Mutations in an antibody Fv modelled against a DUF1330 domain protein

Target, a DUF1330 domain-containing protein from Alphaproteobacteria: MAAYVIIMREESIQDQEALAEYMRRAMESPFNPKMKILAFYGASETTEGKAPDGVVIMEFPTMEDAKEWYDSPHYREARKFRHKAAPNRDIFVEGFVMPTA

Starting Fv: VH: EVQLVESGGGLVQPGGSLRLSCAASEFTFGLLLMSWVRQAPGKGLEWVSVIYNNGNTAYADSVKGRFTISRDNSKNTLYLQMNSLRAEDTGVYYCAREFGMIALYWGQGTLVTVSS VL: DIQMTQSPSSLSASVGDRVTITCQASQDISNKLNWYQQKPGKAPKLLIFDASALFTGVPSRFSASGSGTDFTFTISSLQPEDIATYYCHQTLNPPRTFGQGTRLEIK

Here is the predicted structure of the unmutated complex.
Amino acid sequence: MAAYVIIMREESIQDQEALAEYMRRAMESPFNPKMKILAFYGASETTEGKAPDGVVIMEFPTMEDAKEWYDSPHYREARKFRHKAAPNRDIFVEGFVMPTA
Amino acid sequence: EVQLVESGGGLVQPGGSLRLSCAASEFTFGLLLMSWVRQAPGKGLEWVSVIYNNGNTAYADSVKGRFTISRDNSKNTLYLQMNSLRAEDTGVYYCAREFGMIALYWGQGTLVTVSS
Amino acid sequence: DIQMTQSPSSLSASVGDRVTITCQASQDISNKLNWYQQKPGKAPKLLIFDASALFTGVPSRFSASGSGTDFTFTISSLQPEDIATYYCHQTLNPPRTFGQGTRLEIK
Repeated sequence: MAAYVIIMREESIQDQEALAEYMRRAMESPFNPKMKILAFYGASETTEGKAPDGVVIMEFPTMEDAKEWYDSPHYREARKFRHKAAPNRDIFVEGFVMPTA
Repeated sequence: EVQLVESGGGLVQPGGSLRLSCAASEFTFGLLLMSWVRQAPGKGLEWVSVIYNNGNTAYADSVKGRFTISRDNSKNTLYLQMNSLRAEDTGVYYCAREFGMIALYWGQGTLVTVSS
Repeated sequence: DIQMTQSPSSLSASVGDRVTITCQASQDISNKLNWYQQKPGKAPKLLIFDASALFTGVPSRFSASGSGTDFTFTISSLQPEDIATYYCHQTLNPPRTFGQGTRLEIK
């Protein structure tokens, strides 16, 4: 089952230096061939409820792969700065498989 | 610190081809995009192409159909295959590493001259 | 395509002056705009991202604001090392267009 990681930045950036540090660390992230980025802070429209400041959507082959990335030594340190920069909601969602044949 | 080094520029006749390379000193592409930006002599910056983490690509209209962006993650190398070159393609070609769509690191550039 | 119009195309100012550069998008780009500095003979360098966020190591005399279609970049007290061309760059949609640039010179 595919897994999706949704990162919602709930509010505008409150700590610019923390964001810059996160970006620097993310630029140095180990390559992860299992990660497919589906959306990365692209333009969005909120039709109901509170608008997030930005959204990232990633796909992994399995939930275990998503958690392994999220808790990897490098990303575990980097995400501290993302959380410091603004309120975030990090969500793991199990996908479903549509029959193809 | 990430360093980007472009190569493959040179003098070529109109209609010719060149392949540019951009080597990264350290390999990290979990959240990265790679792009090419060019600058004609004495002119401003012009975005050329981007390759996303998922392999999807986008091109400026001026190069679409003639240029192909690609990468080899095992070699930490970004490529730009340039075919059917024209005089207006003359310029310095920079590669950039992006966080999202923010170009944080730029190479030194490689000069492409398209002239008879 | 999203067109980016910078103003002015060039300007001269004295050391210590406040310098303001504007950038206007042909459509709403939210905060998806970055500012780059390019010194003569050098590659561009990121100064400001997402309309207003100062990148690490950029002096505090640089600032920027704006959202939607109208964006402003400011140097609060011009220094000799700020001689450069400044570009805005929209990142909402491909083609990801640059402004035409603003050449800044010291009197």

The site comprises a helical stretch from Q16 to E28, the loop from S29 to F31, and a strand and loop segment from M35 to Y41. Binder residues are marked VH or VL, and unmarked residues belong to the target. Numbering is sequential along each chain. All structures and changes in binding come from prediction, and none from measurement. Each design is made from and compared with the baseline, the best design so far.

(1) The first design combines VH F99M and VH G100I in CDR-H3. VH F99 lies against Y22, M23, A26, M27 and F40, while VH G100 only grazes F40. Predicted binding is much weaker. The model finds no reliable placement for the Fv. Methionine may be a poor substitute for a flat ring on this hydrophobic patch, or isoleucine may not fit where glycine does.

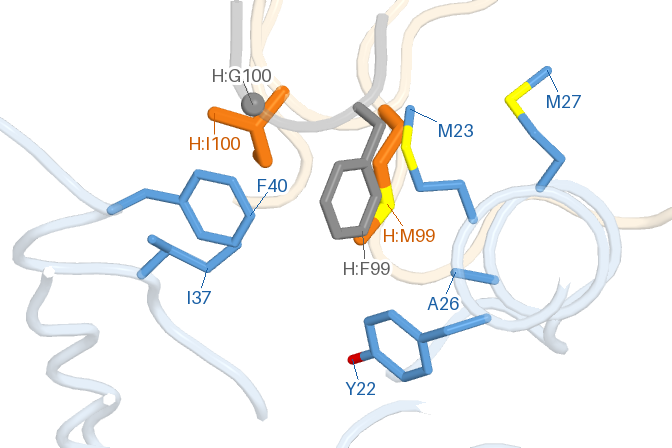
VH F99M and VH G100I near Y22, M23, A26, M27 and F40, with old side chains gray, new ones orange and target residues blue. Dashes in these pictures mark polar contacts in a single prediction; some don't hold up in repeat predictions, and the text doesn't count them.

(2) VH L32F alters a CDR-H1 leucine that rests on M27, and VH F99I replaces the ring on the hydrophobic patch. By the model, this design is far less likely to bind. Its orientation is uncertain, so new contacts cannot be assigned. A short, branched isoleucine probably cannot span the surface that the ring covers, although VH L32F may also contribute.

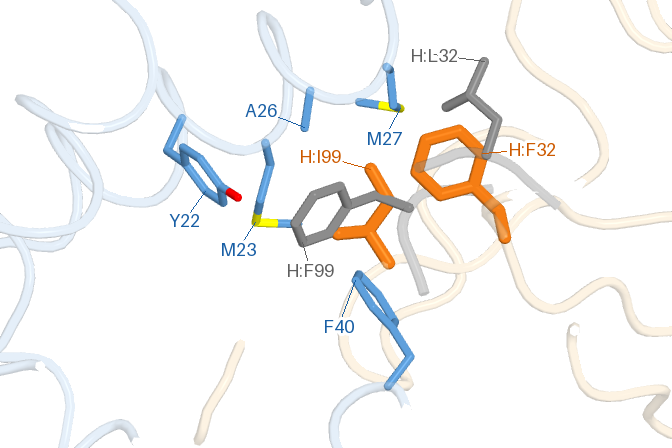
VH F99I and VH L32F with Y22, M23, A26, M27 and F40.

(3) VH R97N is paired with VL F55W. VH R97, in CDR-H3, contacts M27 and hydrogen-bonds to its backbone, whereas VL F55, in CDR-L2, has no consistent target contact. Predicted affinity is higher, and both mutations enter the baseline. VH N97 stays against M27 without the hydrogen bond, and VL W55 reaches A20, M23 and R24. The larger indole plausibly covers helix surface that phenylalanine misses, but the two effects are not separated.

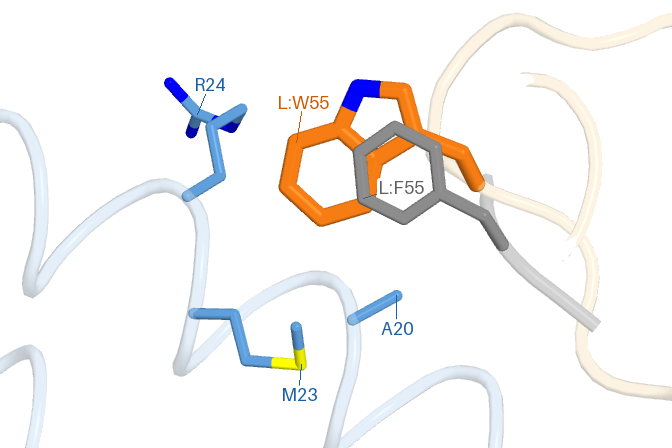
VL F55W with A20, M23 and R24.

(4) VH N97R restores the arginine beside M27, and VL W55Y exchanges the indole lying on A20, M23 and R24 for a phenol. Predicted binding is weaker. The backbone hydrogen bond to M27 returns, but VL Y55 only brushes M23, and VH F99 loses M27. The hydrogen bond apparently does not compensate for the lost packing.

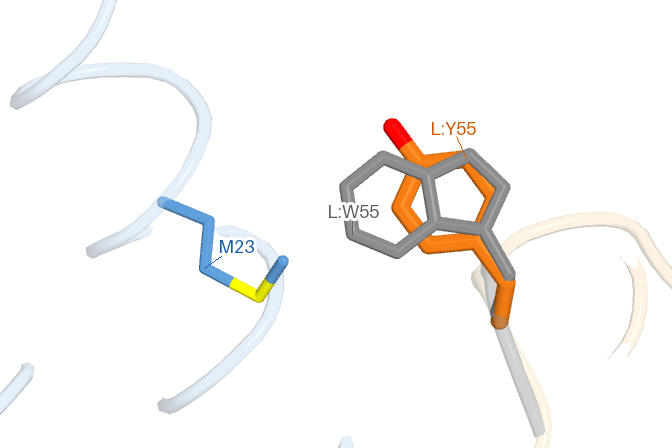
VL W55Y beside M23, with the old binder superposed on the new pose.

(5) This design carries VH L32F and VL S52K. In the current baseline VH L32 leans on I37, and VL S52 in CDR-L2 skims Q16. Predicted affinity is lower. VH F32 sits on A26 and M27 instead, VH Y105 loses its packing on M27, and VL K52 still only skims Q16. The added ring may disturb its neighbours around M27. The milder loss here points to VH F99I as the larger problem in design 2.

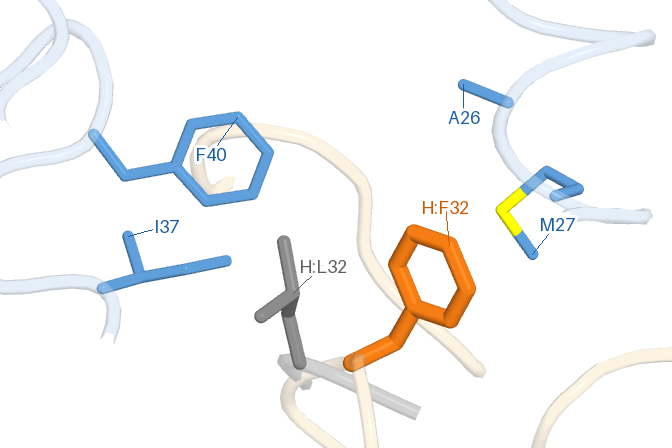
VH L32F with A26, M27, I37 and F40.

(6) VH F99I, on the hydrophobic patch, is combined with VL P94R in CDR-L3, where the proline makes no lasting target contact. The model rates binding as much less likely. No dependable pose emerges. Removing proline could loosen CDR-L3, but the resemblance to design 2 suggests that the missing aromatic ring matters.

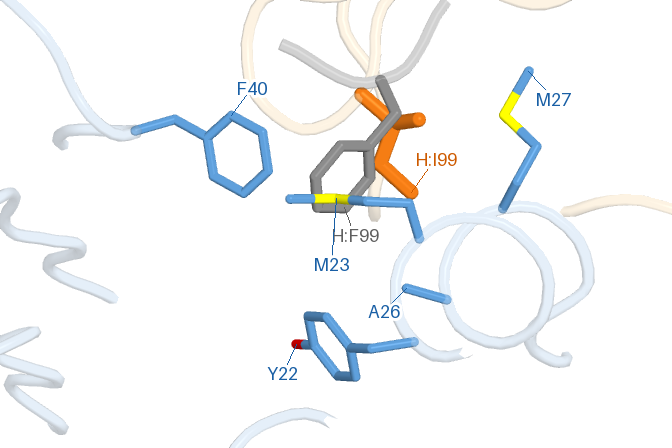
VH F99I with Y22, M23, A26, M27 and F40.

(7) The mutations are VH F29H and VH Y105F. VH F29, in CDR-H1, contacts A26 and M35 and shares a backbone hydrogen bond with S29. VH Y105, in CDR-H3, rests on M27 and hydrogen-bonds to E28. The design is predicted to bind more weakly. VH H29 makes only glancing contact with S29, P30 and F31, while VH F105 keeps M27 but has no hydroxyl to offer E28. Either the more polar histidine on a nonpolar surface or the lost hydrogen bonds could account for the drop.

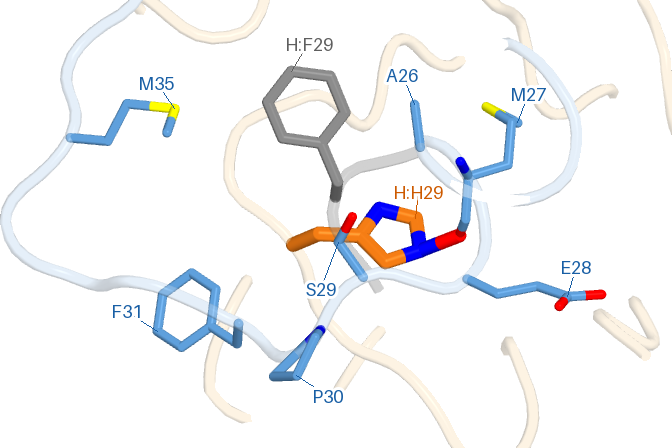
VH F29H with A26, S29, P30, F31 and M35.

(8) VH G100R and VH I102M change CDR-H3 residues that lightly touch F40 and M23, respectively. Predicted affinity is far lower. The model cannot settle on a complex. As in design 1, glycine gives way to a bulky residue, so the loop may need its small size or backbone freedom, though neither design isolates this.

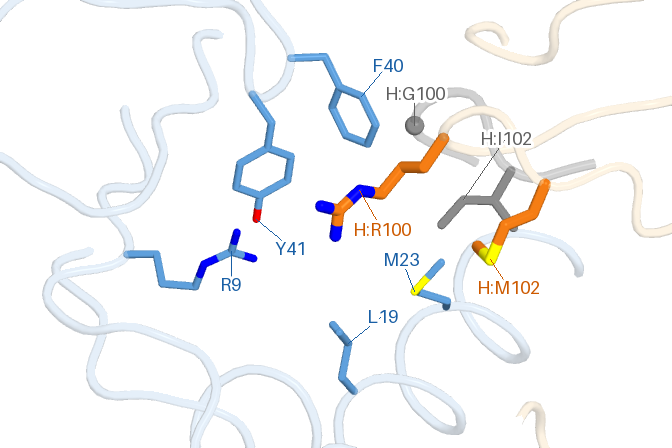
VH G100R and VH I102M with R9, L19, M23, F40 and Y41.

(9) VH F99L puts leucine on the hydrophobic patch, and VH Y105D replaces the tyrosine that engages M27 and E28. Modelled binding is much weaker. No trustworthy structure results. Leucine is another nonaromatic replacement at VH 99, and aspartate would both remove a ring from M27 and bring a negative charge near E28.

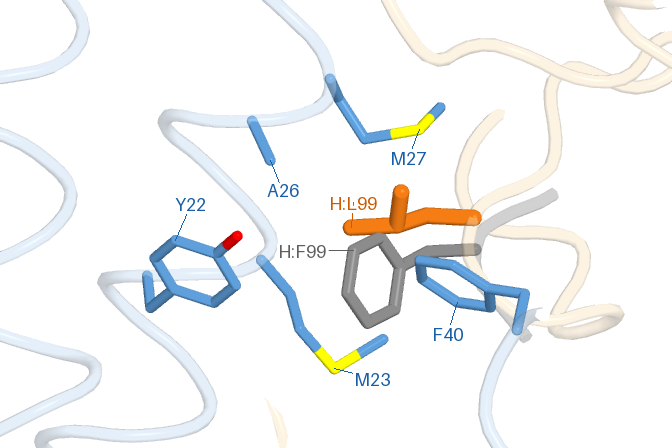
VH F99L with Y22, M23, A26, M27 and F40.

(10) VH F99I is now paired with VL W55F, changing the ring on the patch and the indole on A20, M23 and R24. According to the model, the Fv is far less likely to bind. Its placement is unresolved. The starting Fv also has VL F55 and does adopt a defined pose, so VH F99I is the likelier main cause.

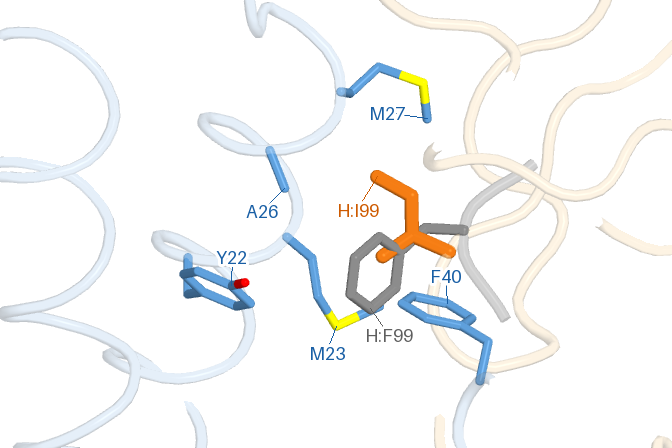
VH F99I with Y22, M23, A26, M27 and F40.

(11) Two tyrosines are introduced by VH L104Y and VL F49Y. VH L104, in CDR-H3, lies on M23 and M27, and the framework residue VL F49 covers L19, A20 and M23. Predicted affinity falls steeply. With no credible pose to inspect, one can only infer that extra bulk or a hydroxyl suits the nonpolar surface around M23 poorly.

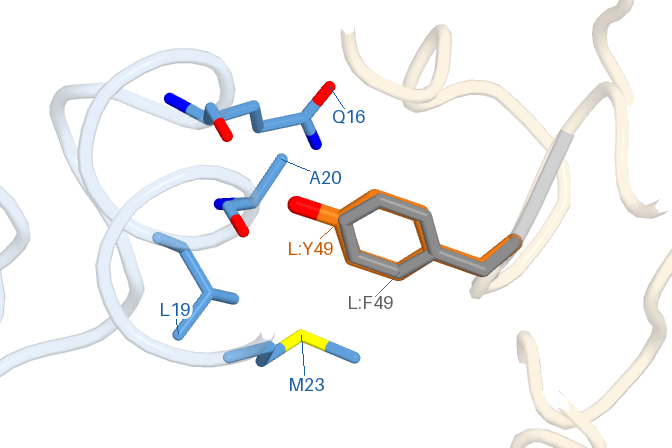
VL F49Y with Q16, L19, A20 and M23, the variant superposed on the earlier design's pose.

(12) VH N97R and VH E98R place adjacent arginines in CDR-H3, where the asparagine packs against M27 and the glutamate just reaches it. Predicted binding is weaker. VH R97 contacts M27 without a hydrogen bond, and VH R98 has no stable target contact. VH I102 gains packing on M23, but VH F99 loses M27, as in design 4. The added positive charge may shift the loop unfavorably.

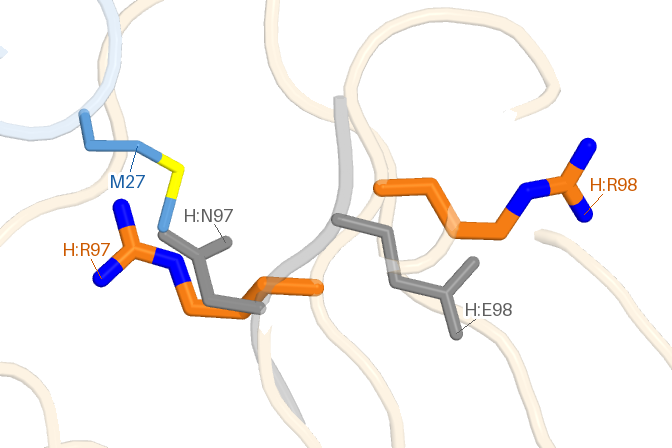
VH N97R and VH E98R beside M27.

(13) VH E98F replaces the glutamate at the edge of M27, and VL F49Y adds a hydroxyl to the ring on L19, A20 and M23. By the model, binding is less likely. VH F98 remains peripheral. VL Y49 trades its packing for a hydrogen bond to Q16, while VL A53 loses Q16 and VL W55 loses R24. The hydroxyl may shift VL on the helix. This smaller loss suggests that VH L104Y contributes to the outcome of design 11.

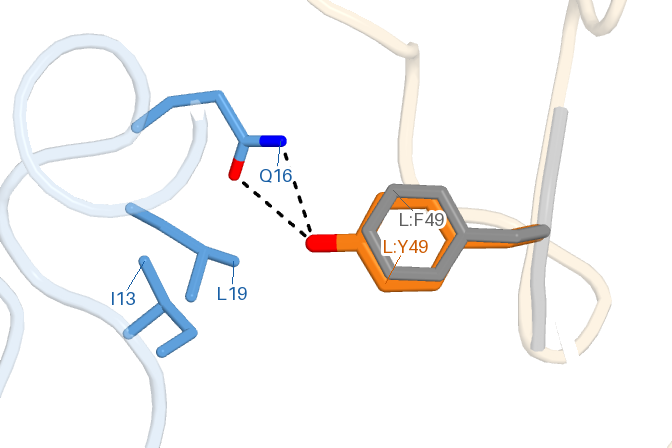
VL F49Y with I13, Q16 and L19, the old binder superposed on the new pose.

(14) VL A53I enlarges a CDR-L2 residue resting on Q16, and VL L92R changes a CDR-L3 leucine with no persistent target contact in this baseline. Predicted binding is stronger, and both mutations are kept. VL I53 still rests on Q16, and VL R92 grazes A43. Isoleucine may bury more surface, and arginine may suit an exposed position, but the contacts do not clearly explain the gain.

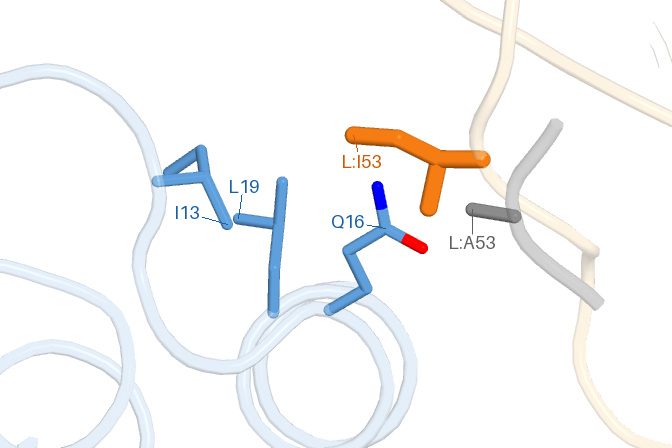
VL A53I with I13, Q16 and L19.

(15) VH G30A is combined with VH F99W. The CDR-H1 glycine brushes F31, and VH F99 now contacts Y22, M23, A26, M27, F40 and Y41. Predicted affinity is higher, and both mutations join the baseline. VH A30 packs against F31, VH T28 gains contact with M27, and VH W99 holds the same patch except for Y41. Unlike methionine, isoleucine and leucine, tryptophan preserves a broad aromatic face, which probably suits this surface, though the new methyl on F31 may share the credit.

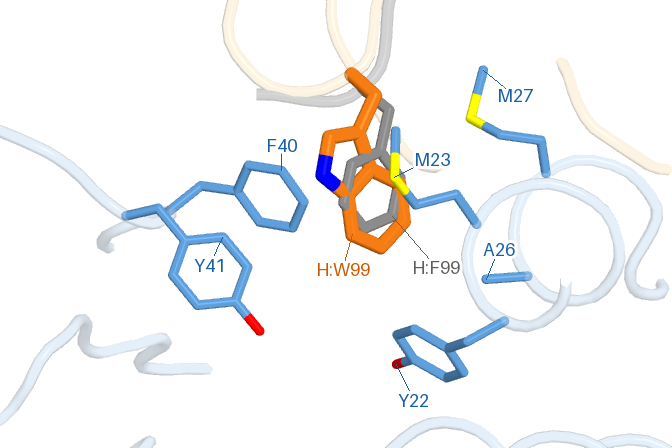
VH F99W with Y22, M23, A26, M27, F40 and Y41.

Design 15 is the best overall, with a confidently modelled interface and much stronger predicted binding than the starting Fv. It carries VH G30A, R97N and F99W, and VL A53I, F55W and L92R.

Final Fv: VH: EVQLVESGGGLVQPGGSLRLSCAASEFTFALLLMSWVRQAPGKGLEWVSVIYNNGNTAYADSVKGRFTISRDNSKNTLYLQMNSLRAEDTGVYYCANEWGMIALYWGQGTLVTVSS VL: DIQMTQSPSSLSASVGDRVTITCQASQDISNKLNWYQQKPGKAPKLLIFDASILWTGVPSRFSASGSGTDFTFTISSLQPEDIATYYCHQTRNPPRTFGQGTRLEIK

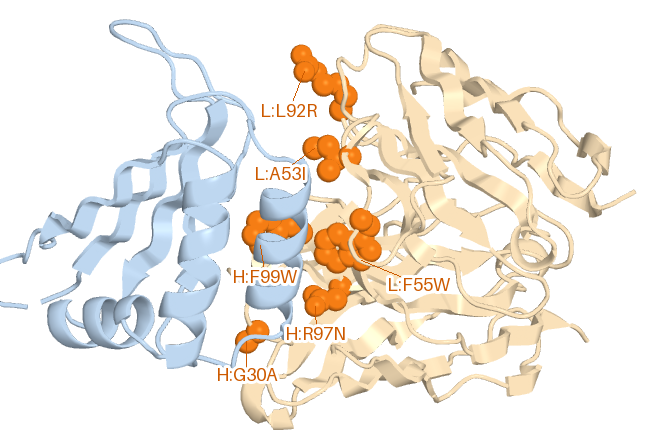
The whole final complex, with the target pale blue, the binder pale orange and side chains that differ from the start shown as orange spheres.

The predictions favor broad hydrophobic coverage of the helix, centred on M23 and M27. They call for an aromatic residue at VH 99 against Y22, M23, A26, M27 and F40, tryptophan at VL 55 over A20, M23 and R24, and phenylalanine at VL 49 on L19, A20 and M23. Leucines at VH 32 and VH 104 flank M27, and tyrosine at VH 105 adds both packing and a hydrogen bond to E28. At the edges, the favored design has alanine at VH 30 on F31 and isoleucine at VL 53 on Q16.

Because the mutations come in pairs, individual assignments remain inferences. With that limit, the predictions argue against nonaromatic residues at VH 99, bulk at VH 100, rings at VH 32 or VH 104, histidine at VH 29, arginine at VH 97, and gaining a hydrogen bond at the expense of nonpolar packing.